Designing a minibinder against ResA

The surface covered by this binder was mostly loops, with an exposed tryptophan, a proline and two leucines set among charged side chains. It belongs to ResA, a thiol-disulfide oxidoreductase from Bacillus subtilis.

The target sequence: SEGSDAPNFVLEDTNGKRIELSDLKGKGVFLNFWGTWCEPCKKQFPYMANQYKHFKSQGVEIVAVNVGESKIAVHNFMKSYGVNFPVVLDTDRQVLDAYDVSPLPTTFLINPEGKVVKVVTGTMTESMIHDYMNLIKPGETSG

The starting 73-residue binder: SEEEEAEREYQEDLAKMLVVLERFKNGIPPTDEEFQEVYDLFSKHQGRIIKRNSEVLDLFRKFYEYVMEVKAQ

Predicted complex (target, then binder):
Amino acid sequence: SEGSDAPNFVLEDTNGKRIELSDLKGKGVFLNFWGTWCEPCKKQFPYMANQYKHFKSQGVEIVAVNVGESKIAVHNFMKSYGVNFPVVLDTDRQVLDAYDVSPLPTTFLINPEGKVVKVVTGTMTESMIHDYMNLIKPGETSG
Amino acid sequence: SEEEEAEREYQEDLAKMLVVLERFKNGIPPTDEEFQEVYDLFSKHQGRIIKRNSEVLDLFRKFYEYVMEVKAQ
Repeated sequence: SEGSDAPNFVLEDTNGKRIELSDLKGKGVFLNFWGTWCEPCKKQFPYMANQYKHFKSQGVEIVAVNVGESKIAVHNFMKSYGVNFPVVLDTDRQVLDAYDVSPLPTTFLINPEGKVVKVVTGTMTESMIHDYMNLIKPGETSG
Repeated sequence: SEEEEAEREYQEDLAKMLVVLERFKNGIPPTDEEFQEVYDLFSKHQGRIIKRNSEVLDLFRKFYEYVMEVKAQ
């Protein structure tokens, strides 16, 4: 929930690389839950990819958590969509349960201290994604 | 109560989806109308299905993938 510590997890990407959320402290994390069947999820992927090009170097990471689909299905999808951000596999849906995600897409905006500052259900516009990535990026100023 | 009615509606809609999904599982592809009906019902209840019915989620994903591959030809 908003204001709470983001639950930690360790998941593997489609290549078997392990990603642990707590290792991303110090970065803003755009944690997105999605599925290949979820048309609204896929509609926002180009916006996410475009904004990631600008915010990655500013300390914002995207972690796109696939809900319960096979490695092969997700890999094939990523190839056809040209996804440029990390995708991890929550094959048994334990991370989805820990985050109490109900509808897809759902996105958790996590600040560099590991706190959830916003939860967004439903598709976001590119402008919304921009503003939220800007909100969670690590600040060189106190504000 | 409203919770009991929502649960009854979920179970009724789930049964409708399963008619089509079980036929698919047994090798009978859906019509376009059947696909759209199942997709709409799944979308309506996605929260409940994702959280509590992994078997239906898995079957729906295979069903969706099949139909998308056929349409891509």

Every structure and every effect on binding was computed, not measured. Each mutant was made from the baseline, the best binder up to that point.

The first mutant was Phe42Ile/Arg61Met/Tyr64Phe. All three original residues touched target Trp37. In helix 3, Arg61 also met target Gly68 and Glu69 and lay near target Arg93, while Tyr64 hydrogen-bonded to target Glu39 and Lys42. Computationally, this binder bound far better, and it became the baseline. Ile42 stayed against target Trp37, Met61 rested on target Gly68, and Phe64 covered target Thr36 and Trp37. Relieving repulsion between the arginines may have helped, though the substitutions were not separated.

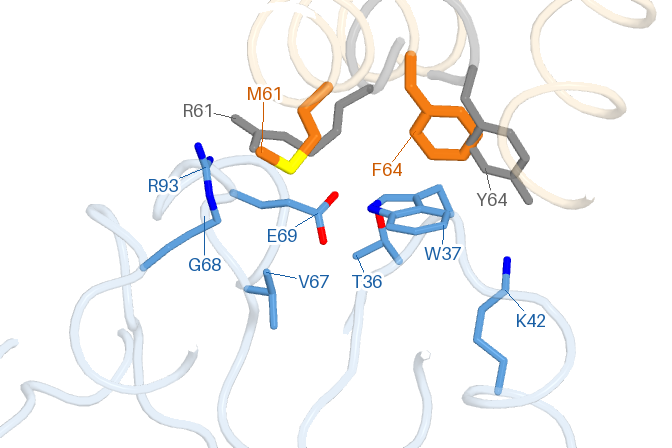
Arg61Met and Tyr64Phe, with old side chains gray, new ones orange, and target residues including Trp37, Gly68 and Arg93 blue. Throughout, dashed lines are the polar contacts of just the one model drawn; a bond that most other predictions lack is treated as absent in the text.

Gln46Asn shortened a helix 2 residue that touched target Trp37, Pro103 and Leu104 and hydrogen-bonded to that leucine's backbone. The mutant was expected to bind much less strongly. Asparagine kept the hydrogen bond but packed only against the tryptophan, suggesting that glutamine's reach mattered.

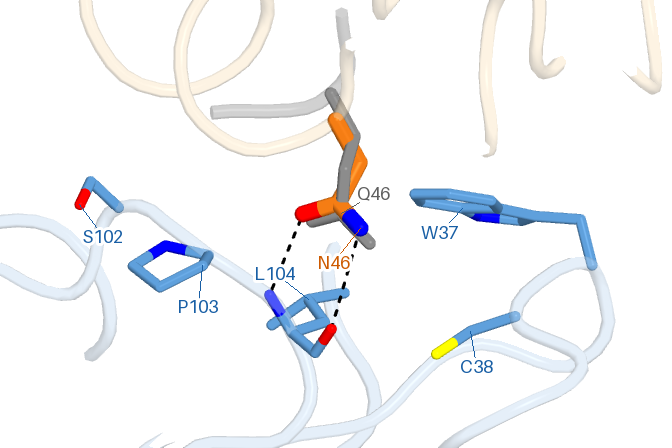
Gln46Asn beside target Trp37, Pro103 and Leu104.

Phe60Tyr added a hydroxyl to a helix 3 ring lying against target Trp37. The computed verdict was much poorer binding. The binder could not be placed reliably, so a penalty for burying the hydroxyl is only a guess.

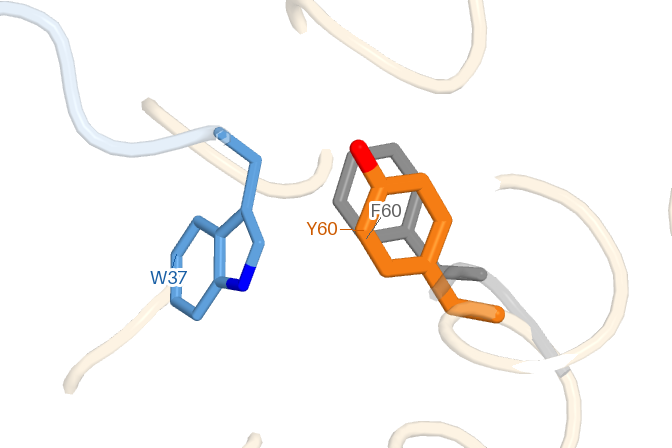
Phe60Tyr beside target Trp37.

Ile42Phe restored the original ring in helix 2, where isoleucine touched target Trp37. On evaluation, this binder was predicted to bind more strongly, and it became the baseline. Phenylalanine met the same tryptophan, perhaps fitting its flat surface better than a branched side chain had.

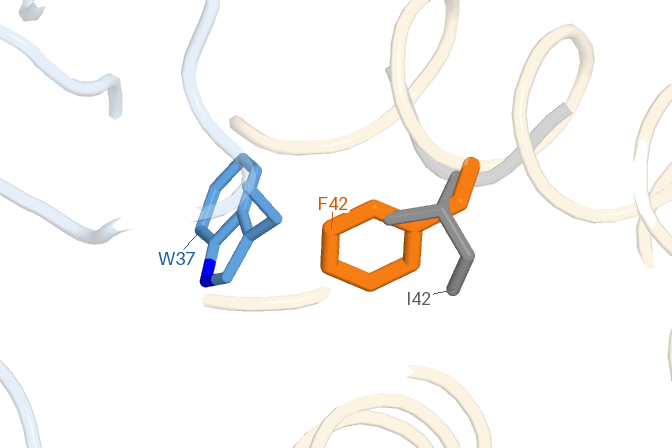
Ile42Phe beside target Trp37.

Glu65His replaced a helix 3 residue that hydrogen-bonded to target Ser70 and touched target Ala73. It was predicted to leave binding about unchanged and was not kept. Histidine bonded to target Glu69 instead, apparently an even trade.

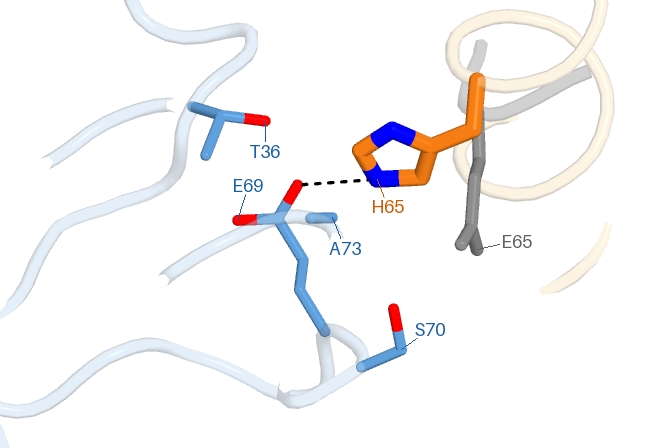
Glu65His with target Glu69, Ser70 and Ala73.

Gln46Ile/Ser54Pro changed the glutamine bonded to target Leu104 and a serine that grazed target Arg93. Its computed binding compared very unfavorably with the baseline, and no dependable complex emerged. Isoleucine's side chain cannot hydrogen-bond, and proline might have disturbed helix 3, so either could have been responsible.

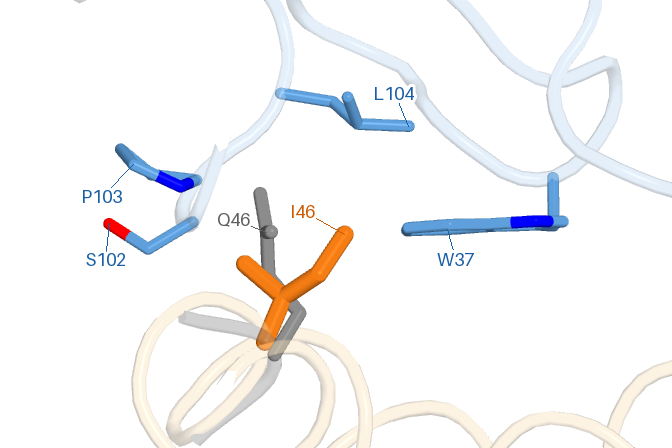
Gln46Ile overlaid on the baseline pose, with target Trp37, Pro103 and Leu104.

Phe64Thr removed the ring covering target Thr36 and Trp37. This binder was expected to hold the target much less strongly. Threonine made no lasting contact, probably because it was too short, and new polar contacts elsewhere did not compensate.

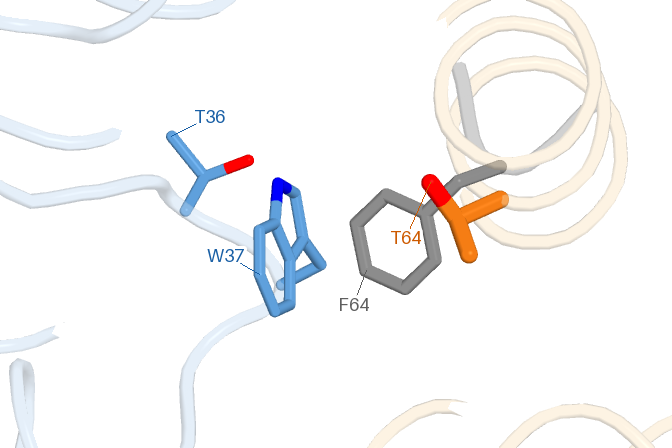
Phe64Thr with target Thr36 and Trp37.

Asp58Gln/Met61Leu altered two helix 3 residues, an aspartate salt-bridged to target Arg93 and the methionine on target Gly68. The prediction was improved binding, making this the baseline. Gln58 only brushed the arginine, while Leu61 kept the glycine contact. Glycine leaves its backbone accessible, and leucine, being less flexible than methionine, may have covered it at a lower entropic cost.

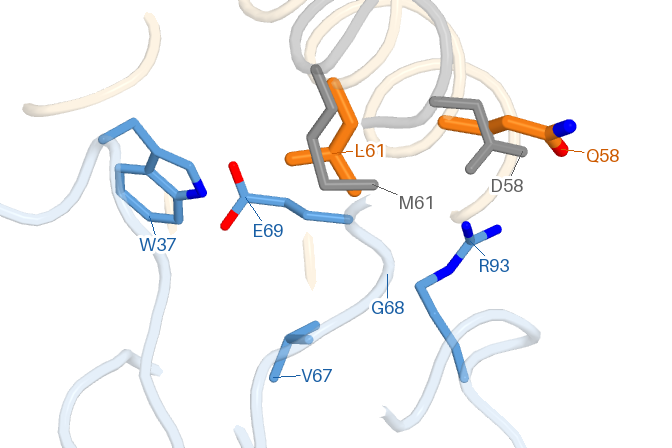
Asp58Gln and Met61Leu near target Gly68 and Arg93.

Gln58Asp/Phe64Tyr/Glu69Ala changed the glutamine near target Arg93, the ring on target Thr36 and Trp37, and the binder's own Glu69, which had no consistent partner. Computationally, it bound comparably to the baseline, which stayed in place. Asp58 regained the salt bridge, Tyr64 lay against the tryptophan, and Ala69 remained unengaged. Either aromatic ring seemed acceptable at position 64.

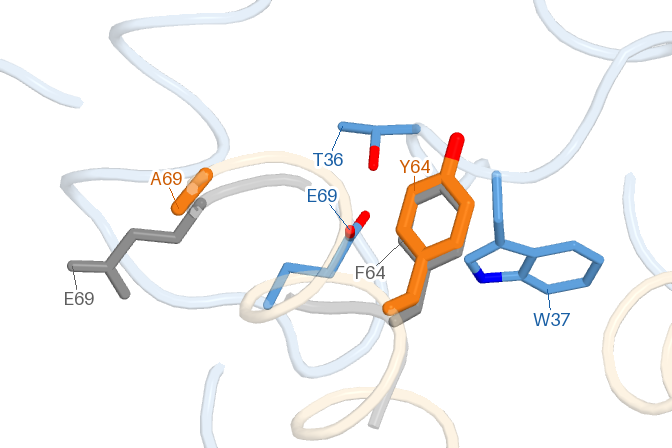
The binder's Phe64Tyr and Glu69Ala, with target Thr36, Trp37 and Glu69.

Gly47His/Phe60Tyr enlarged a helix 2 glycine that skimmed target Ser102 and Pro103, along with a ring on target Trp37. The pair was expected to bind far less strongly. His47 reached the proline and Tyr60 still met the tryptophan, so the contacts did not explain the loss, although Phe60Tyr had already fared badly alone.

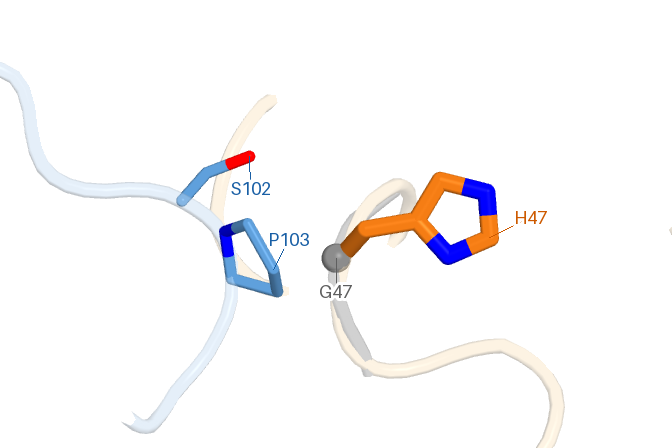
Gly47His beside target Ser102 and Pro103.

Gln46Trp/Ile50Val replaced the glutamine bonded to target Leu104 and a helix 2 isoleucine nestled against target Leu96, Ser102 and Leu104. It was predicted to weaken binding greatly, and the binder's position became uncertain. Tryptophan may have been too bulky, or valine too small to fill the space by the leucines.

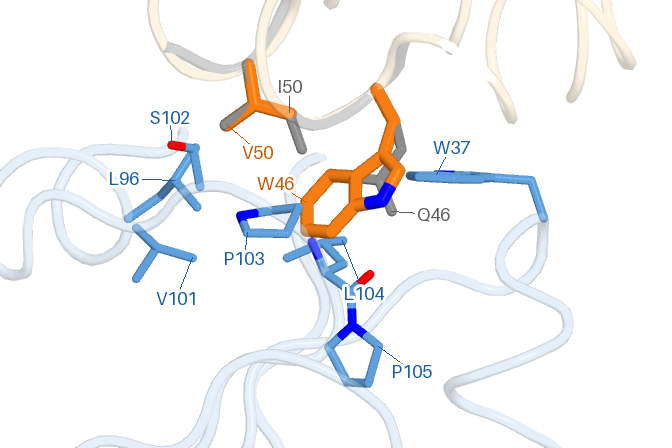
Gln46Trp and Ile50Val overlaid on the baseline pose, with target Trp37, Leu96 and Leu104.

Gln58Asp alone changed the residue brushing target Arg93. Its computed binding was comparable, and the baseline retained glutamine. The salt bridge returned without evident benefit, perhaps because water competed for the charges. This pointed to Met61Leu as the source of the earlier pair's gain.

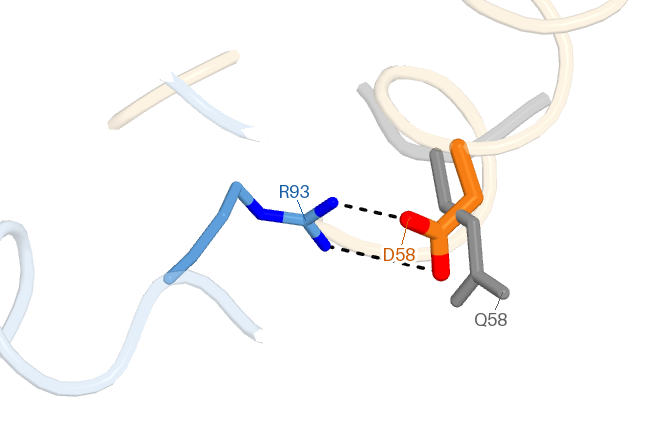
Gln58Asp beside target Arg93.

Leu57Glu/Leu61His/Phe64Met altered a stripe of helix 3 that ran over target Arg93, Gly68, Thr36 and Trp37. The mutant was expected to bind much less strongly. With no trustworthy structure, the cause was unclear, but making a nonpolar face more polar was a plausible one.

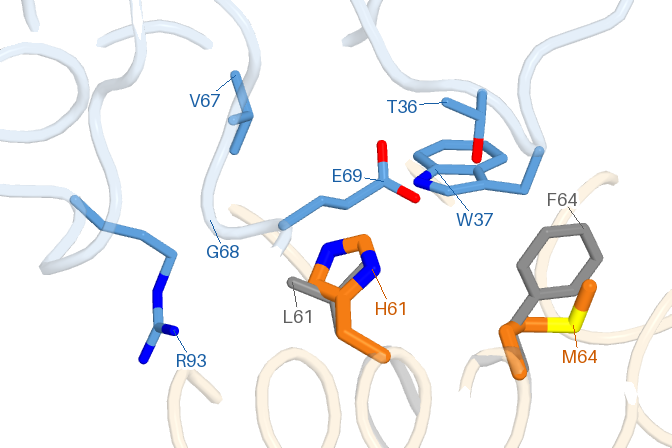
Leu61His and Phe64Met overlaid on the baseline pose, with target Thr36, Trp37 and Gly68.

Leu57Lys put a positive charge where leucine leaned on target Arg93. The computed result was far poorer binding, with no settled arrangement of the partners. Leucine can pack along arginine's hydrocarbon stem, whereas lysine probably brought like charges together.

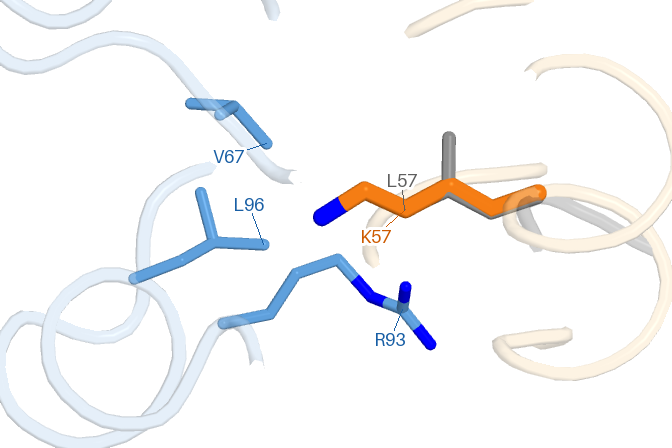
Leu57Lys overlaid on the baseline pose, with target Val67, Arg93 and Leu96.

Gln46Asn/Phe60Tyr/Leu61Phe changed residues touching target Leu104, Trp37 and Gly68, respectively. When evaluated, it was predicted to bind far more weakly and could not be positioned with confidence. The first two substitutions had each been costly alone, so this said little about Leu61Phe.

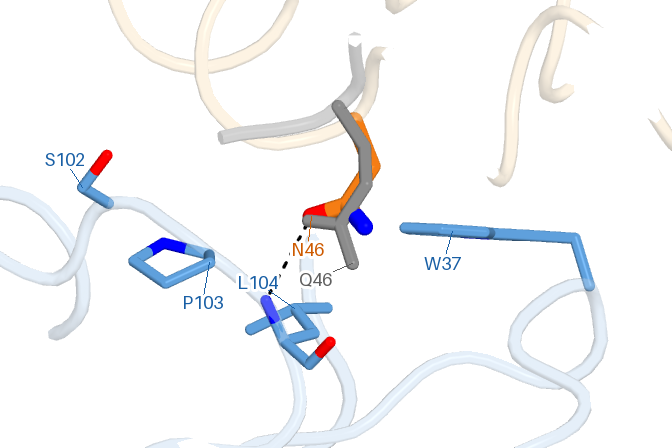
Gln46Asn with target Trp37, Pro103 and Leu104.

Phe64Lys exchanged the ring on target Thr36 and Trp37 for a flexible, charged chain. It was predicted to weaken binding sharply. Lysine nevertheless hydrogen-bonded to the threonine, touched the tryptophan and formed a salt bridge with target Glu69. These contacts apparently could not replace a broad aromatic surface.

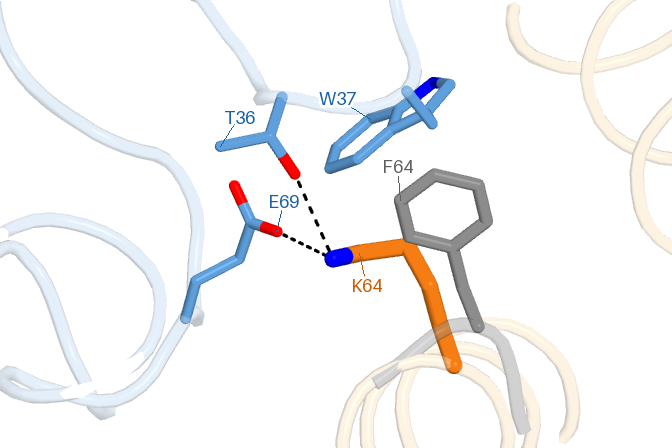
Phe64Lys with target Thr36, Trp37 and Glu69.

Leu57Trp/Leu61Met/Phe64Lys replaced the leucines on target Arg93 and Gly68 and the ring on target Thr36 and Trp37. Computationally, it bound far worse than the baseline and gave no reliable complex. Phe64Lys could have accounted for that by itself, leaving the effect of Leu57Trp unknown.

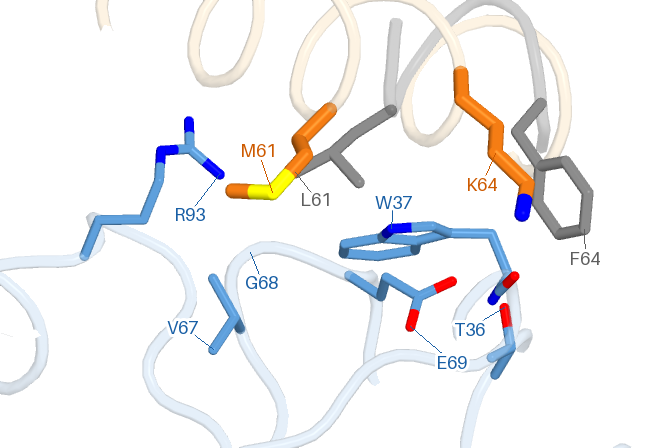
Leu61Met and Phe64Lys overlaid on the baseline pose, with target Trp37, Gly68 and Glu69.

The best design overall carried Asp58Gln/Arg61Leu/Tyr64Phe. It had a confidently modelled interface and was predicted to bind far better than the starting binder.

Its sequence: SEEEEAEREYQEDLAKMLVVLERFKNGIPPTDEEFQEVYDLFSKHQGRIIKRNSEVLQLFLKFFEYVMEVKAQ

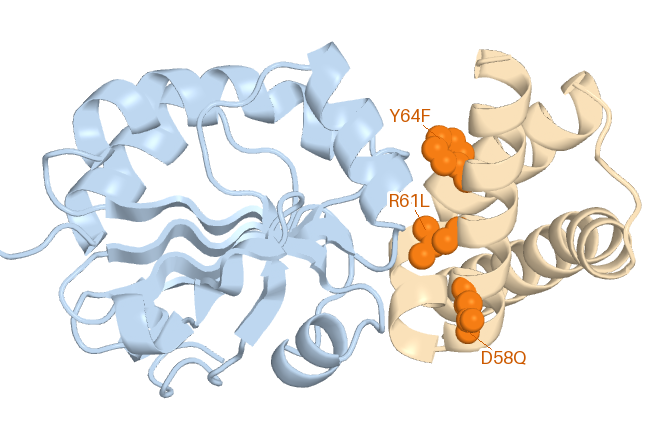
The final complex, with the target pale blue, the binder pale orange and side chains that differ from the start as orange spheres.

The predictions favored surrounding ResA's Trp37 with aromatic rings, here the binder's Tyr39, Phe42, Phe60 and Phe64. Phenylalanine beat isoleucine at binder position 42 and tyrosine at 60, while 64 appeared to accept tyrosine but not threonine or lysine. They also favored the binder's Gln46, long enough to pack against target Pro103 while bonding to the backbone of target Leu104.

Elsewhere, the preferred binder was nonpolar, with Leu61 over target Gly68, Leu57 against target Arg93, and Ile50, never varied alone, by the target's leucines. Binder positions 58 and 65 tolerated the polar alternatives tried. The predictions argued against placing positive charge near target Arg93, and against giving up aromatic packing for extra hydrogen bonds or salt bridges.